# Side-chain replacements in a nanobody against the CBSCBSPB1 PB1 domain

The target was the PB1 domain of the CBS domain-containing protein CBSCBSPB1 from Arabidopsis thaliana.

Target sequence: ANTFSFKIEDKKHRKHRFISDTRSLTEVITAIIQRVGDDIDPDNFPQILYEDEDHDKVLLASDSDLQAAIEHAKSIGWKSLRLHLDDS

Starting nanobody, numbered sequentially along the chain: EVKLVESGGGLVQPGGSLRLSCAASGFRFIVWRMGWYRQTPGKQRDLVADINIDGSTNYGDSVKGRFTISRDNTKNTVYLQMNSLKPEDTAVYYCAATYLIRPEPSYWGQGTQVTVSS

The two are predicted to dock like this:
């Protein structure tokens, strides 16, 4: 299947898990907005990052970035990808 | 500052075609639902078409089958292809941007006049 699990934390420190298509960053962004969109200033929408095994936050800017991140996560045995929003 | 700039309006004969463009800047375009609305004097702005960030579309009943909305996220531009134009399509056409989880647009362009007349 072309789906993968994602997690993101809102400003009240509640975790939201969702499943989305592995090939479409737009679908991931849609799911993020539907779960935590009230926490986001739409006029200054943050960059989307994922957390790797070294706890580095790596930019997701394209469909290929998303696919690469998921392929990497699978290669190290992860069942989900932890997402962060860069509000700077 | 958010700017929505429409172009492509003009005078056209019934049965003709026009393509409207809306260039957007000042926000992260890919997280906004983009739409076209139209207004005739003395009336409210009516939805013509919108296109969500995933590409899904919605059309007003009077334009289904004749108009096509599309978006180019690399150019931050939304388009309205208008075919088989009728005198009833005469209006000022406005580009609008709506945050996905809100019911109404937050930003509007200045509008472009479309006139369908013999």
């Amino acid at each position: 299947a072309n789906t993968f699990s994602f997690k993101i934390e809102d400003k009240k420190h509640r975790k939201h898990r969702f499943i989305s298509d592995t090939r479409s960053l737009t679908e991931v962004i849609t799911a993020i907005i539907q779960r935590v969109g009230d926490d986001i200033d739409p006029d200054n929408f943050p960059q989307i990052l994922y957390e790797d095994e070294d706890h580095d936050k790596v930019l997701l800017a394209s469909d290929s970035d998303l696919q690469a991140a998921i392929e990497h996560a699978k290669s190290i045995g992860w069942k989900s990808l932890r997402l962060h929003l860069d509000d700077s | 500052e958010v700017k929505l700039v429409e172009s492509g309006g003009g005078l056209v004969q019934p049965g003709g075609s026009l393509r409207l463009s809306c260039a957007a800047s000042g926000f992260r375009f890919i997280v906004w639902r983009m739409g076209w609305y139209r207004q005739t004097p003395g009336k409210q702005r009516d939805l013509v078409a919108d296109i969500n960030i995933d590409g899904s579309t919605n059309y007003g009943d009077s334009v289904k089958g004749r108009f096509t909305i599309s978006r180019d996220n690399t150019k931050n531009t939304v388009y309205l292809q208008m075919n088989s134009l009728k005198p009833e399509d005469t209006a000022v056409y406005y580009c609008a941007a709506t945050y996905l989880i809100r019911p109404e647009p937050s930003y509007w362009g200045q509008g472009t006049q479309v006139t369908v007349s013999s």

All structures and binding outcomes were computed, and none came from measurement.

## 1. V31W

The first design replaced V31 in the nanobody's CDR1 with a much larger tryptophan. The starting sequence served as the reference, meaning the best design so far, but it had no reliable placement on the target, so no contacts could be assigned to its residues. V31W was computed to be unfavorable and was dropped. Its placement was also uncertain, leaving the cause unknown.

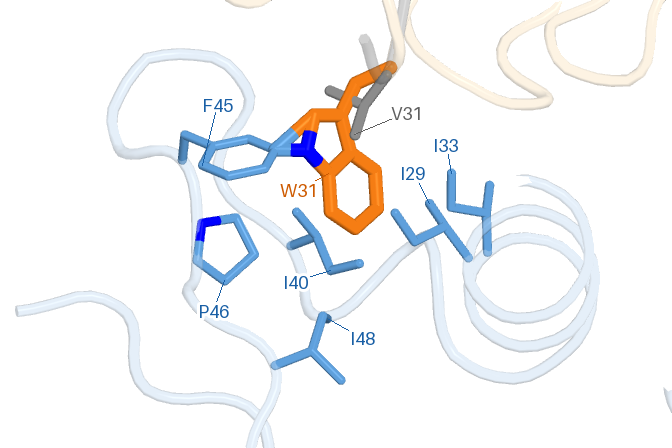
V31W, with the old side chain in gray, the new one in orange, and target residues including I29, I33 and F45 in blue. These views use one predicted model apiece and draw its polar contacts as dashes; the text follows the consensus of the predictions, so the two can differ.

## 2. R102F

In CDR3, R102F exchanged a flexible, positively charged side chain for an aromatic ring. The replacement was predicted to impair binding, and R102 stayed. The model did not settle on a binding mode that could show whether charge or shape mattered.

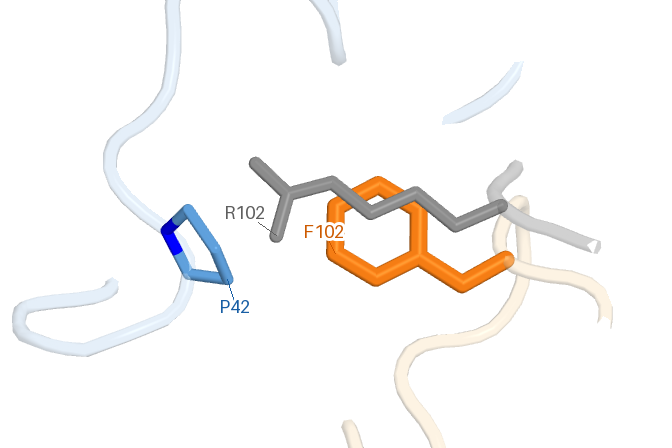
R102F shown with target P42.

## 3. Y99F

Y99F removed the hydroxyl from a CDR3 tyrosine while preserving its ring. The predicted effect was negative. A lost hydrogen bond was one possible reason, but the complex was too poorly defined to identify a partner.

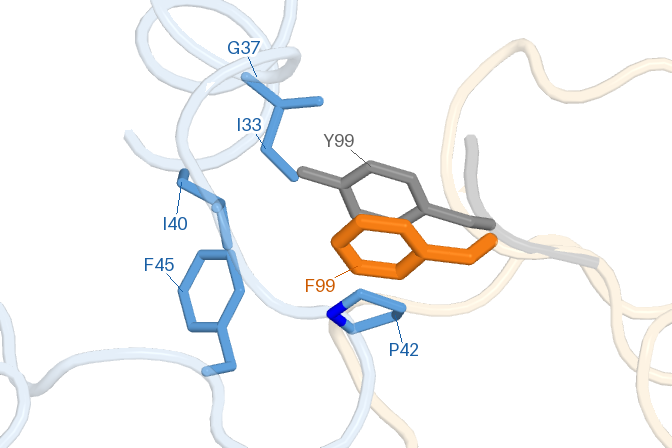
Y99F with target I33, G37, I40, P42 and F45.

## 4. R28E and Y107K

This design reversed a charge in CDR1 through R28E and swapped a CDR3 aromatic residue for lysine through Y107K. Predicted binding was essentially unchanged, and the reference was retained. With the placement still unresolved and neither replacement tested alone, their separate effects were unknown.

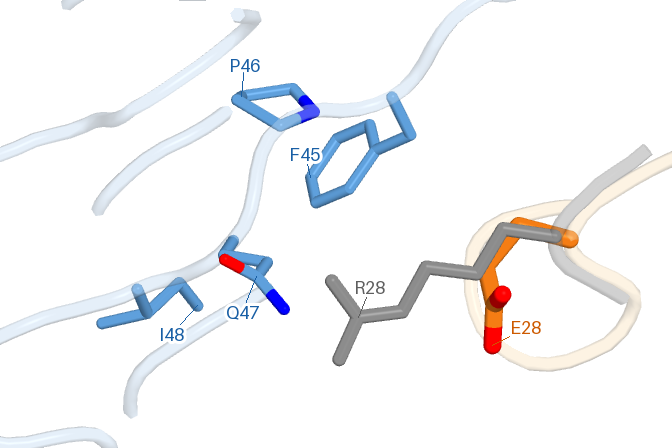
R28E with target F45, P46, Q47 and I48.

## 5. Y99L and R102M

Y99L and R102M put nonaromatic, hydrophobic side chains at two CDR3 positions. Together they gave a predicted loss and were discarded. No dependable contacts emerged, and the loss could not be assigned to either one.

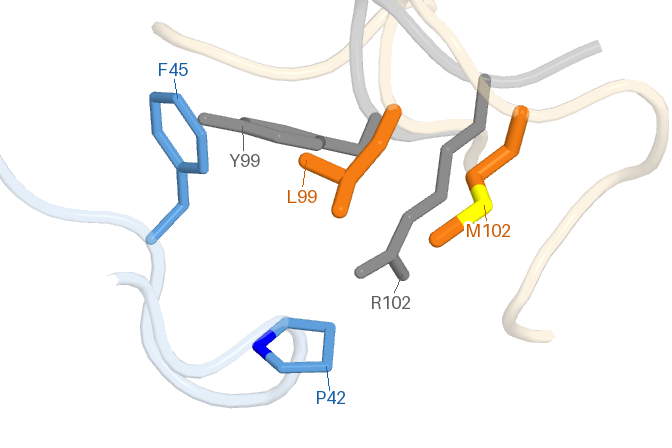
Y99L and R102M with target P42 and F45, with the previous nanobody superimposed on the new pose.

## 6. Y99W

Y99W enlarged the CDR3 tyrosine ring to an indole. It was predicted to be harmful, and the binding mode remained unclear. Phenylalanine had also fared worse than tyrosine, suggesting that an aromatic ring alone did not satisfy this position.

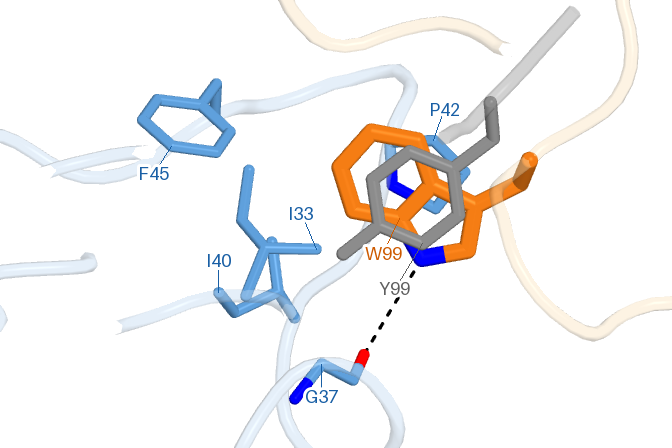
Y99W alongside target I33, G37, I40, P42 and F45.

## 7. L100V

L100V shortened a hydrophobic CDR3 side chain by one carbon and moved its branch closer to the backbone. The change was computed to be unfavorable. Reduced reach may have contributed, although no trustworthy complex was available to confirm this.

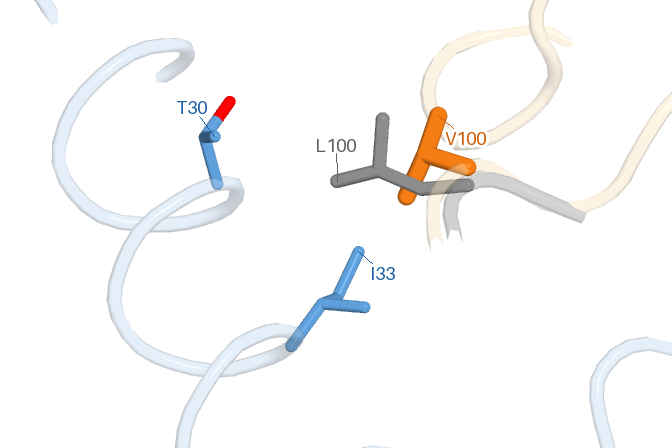
L100V with target T30 and I33.

## 8. W32Y

In CDR1, W32Y substituted a smaller, more polar aromatic residue for tryptophan. A predicted loss followed, so W32 was kept. The nanobody's position on the target was again too uncertain to explain the result.

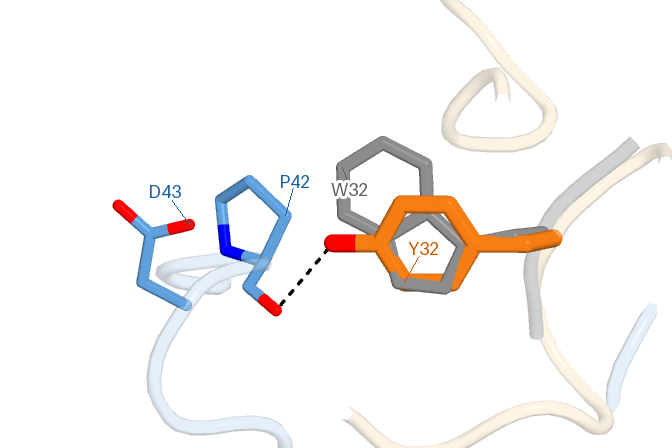
W32Y with target P42 and D43.

## 9. R28I

R28I replaced the charged CDR1 arginine with a branched hydrocarbon side chain. It was predicted to impair binding, with no reliable contacts to suggest why. The starting sequence remained the reference.

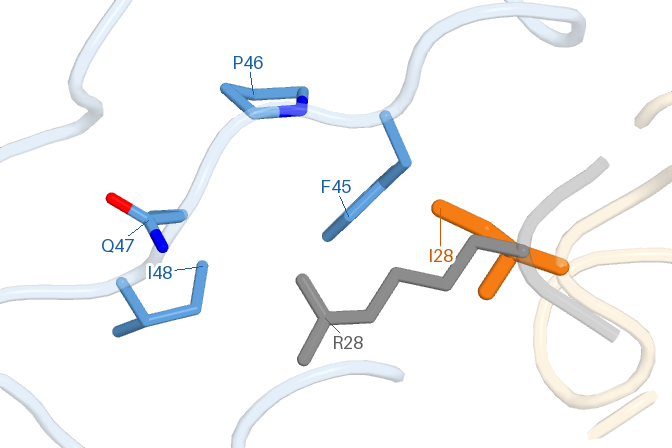
R28I shown with target F45, P46, Q47 and I48.

## 10. V31I and I53L

V31I added a carbon in CDR1, while I53L moved a side-chain branch in CDR2 away from the backbone. Neither original residue had assignable contacts. The pair produced a large predicted gain and became the reference.

The nanobody now adopted a defined placement. Its I31 rested against target loop residues P42 and F45, while its L53 only grazed T26, I29, T30 and I33 on a target helix. Both side chains suited this largely nonpolar surface, and a better shape match may have helped seat the loops. This design alone could not separate their contributions.

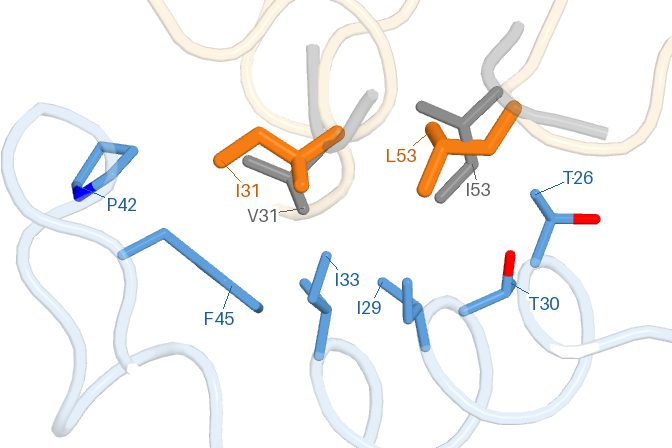
V31I and I53L with target T26, I29, T30, I33, P42 and F45.

## 11. L100I

L100I changed the branching of a CDR3 residue that lay against T30, I33 and Q34 of the target helix. The predicted effect was positive, and the replacement was carried forward.

Nanobody I100 kept the contacts with target T30 and I33 but no longer packed against Q34, so added contacts did not explain the gain. Isoleucine may have fitted the helix surface better. Valine also branches next to the backbone but had been unfavorable in the starting sequence, suggesting that size mattered along with branching.

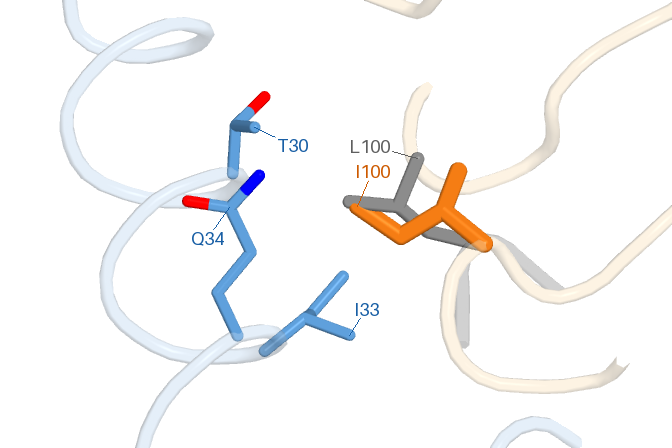
L100I with target T30, I33 and Q34.

## 12. I31V

I31V restored the original CDR1 valine in place of an isoleucine that touched target P42 and F45. It was predicted to improve binding, and this design became the reference.

Nanobody V31 retained target F45 and contacted I29 instead of P42. Nanobody L53 also moved into firmer contact with target I29, so the smaller valine may have let both loops settle against the helix. Isoleucine at position 31 was therefore dispensable, at least with I100 present. This pointed to I53L as the likelier source of the gain in design 10, although it was never tested alone.

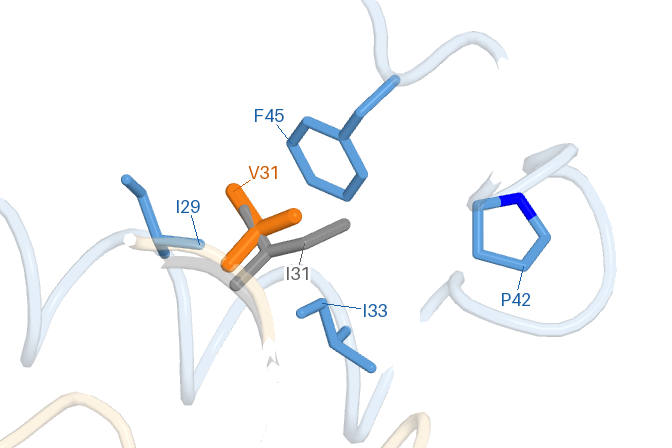
I31V with target I29, I33, P42 and F45.

## 13. L53S

L53S placed a small, polar serine in CDR2, where leucine had rested on target I29. The predicted loss was large, and L53 was retained.

The serine design could no longer be placed reliably on the target. Serine offers little nonpolar surface to cover I29, so the result suggested that leucine helped anchor the complex. The uncertain placement of all designs with I53 hinted that shape mattered here as well as hydrophobicity.

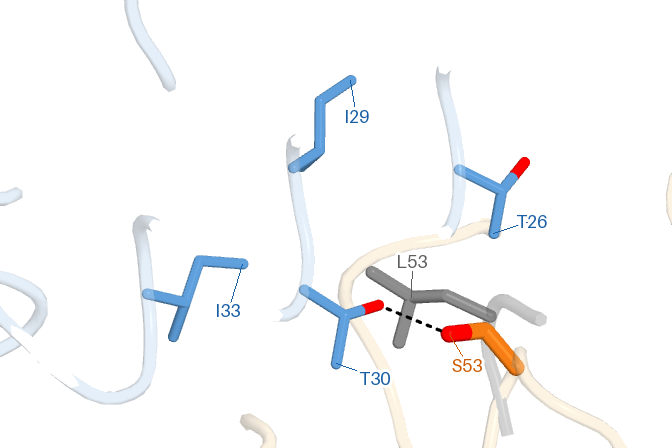
L53S with target T26, I29, T30 and I33.

## 14. R102Y

R102Y introduced tyrosine in CDR3, where arginine lay against target P42. The replacement was computed to be roughly neutral and was not adopted.

Nanobody Y102 still contacted target P42, while nanobody I100 lost its packing against target T30. Either an arginine's aliphatic stem or a tyrosine ring can cover proline, so the charge appeared unnecessary in this background. These contacts did not explain why phenylalanine had been unfavorable in the starting sequence.

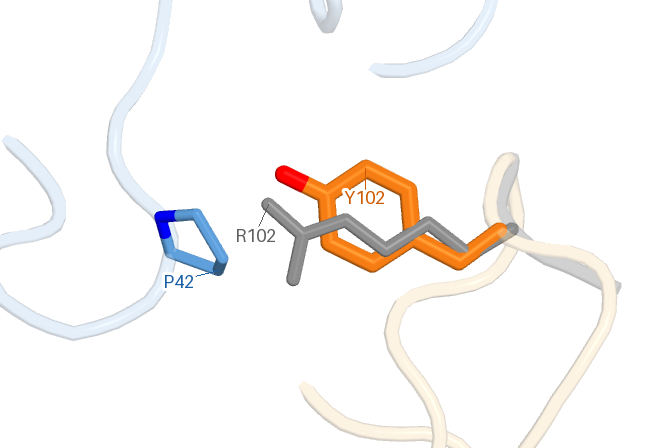
R102Y shown with target P42.

## Final design and target preferences

The best design overall was design 12, which carried I53L and L100I and represented a large predicted gain over the start. Its interface was modelled with moderate confidence.

Final sequence: EVKLVESGGGLVQPGGSLRLSCAASGFRFIVWRMGWYRQTPGKQRDLVADINLDGSTNYGDSVKGRFTISRDNTKNTVYLQMNSLKPEDTAVYYCAATYIIRPEPSYWGQGTQVTVSS

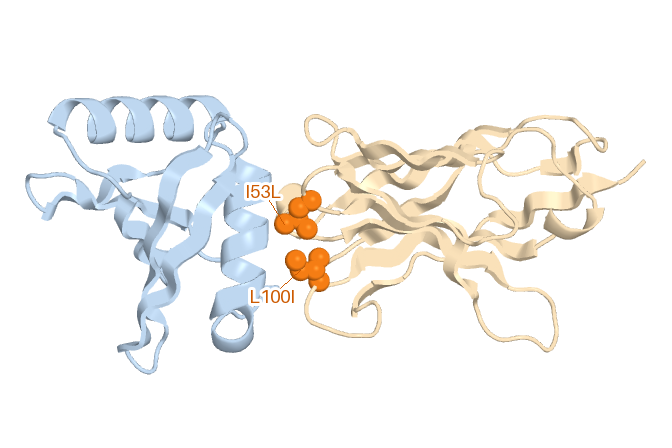
The final complex, with the target in pale blue, the nanobody in pale orange, and the I53L and L100I side chains as orange spheres.

The predictions favored aliphatic side chains of particular shapes along the target helix. In the nanobody, these were leucine at 53 against target I29, isoleucine at 100 against target T30 and I33, and a compact valine at 31 against target I29 and F45. Nanobody I101 extended the packing across target I33, G37 and D38.

Around target P42, the predictions favored keeping nanobody W32 and Y99, while position 102 accepted arginine or tyrosine. Y99 also touched target I33 and G37 and hydrogen-bonded to the G37 backbone. Further hydrogen bonds joined nanobody R28 to the backbone of target P46 and nanobody Y107 to target D43. Nanobody D54 sat near the similarly charged target E27, a possible repulsion that went untested.

The predictions argued most strongly against serine at nanobody position 53. They also disfavored enlarging V31 and, on evidence from designs without a reliable placement, shortening residue 100, exchanging the rings of W32 or Y99, or introducing R28I or R102F.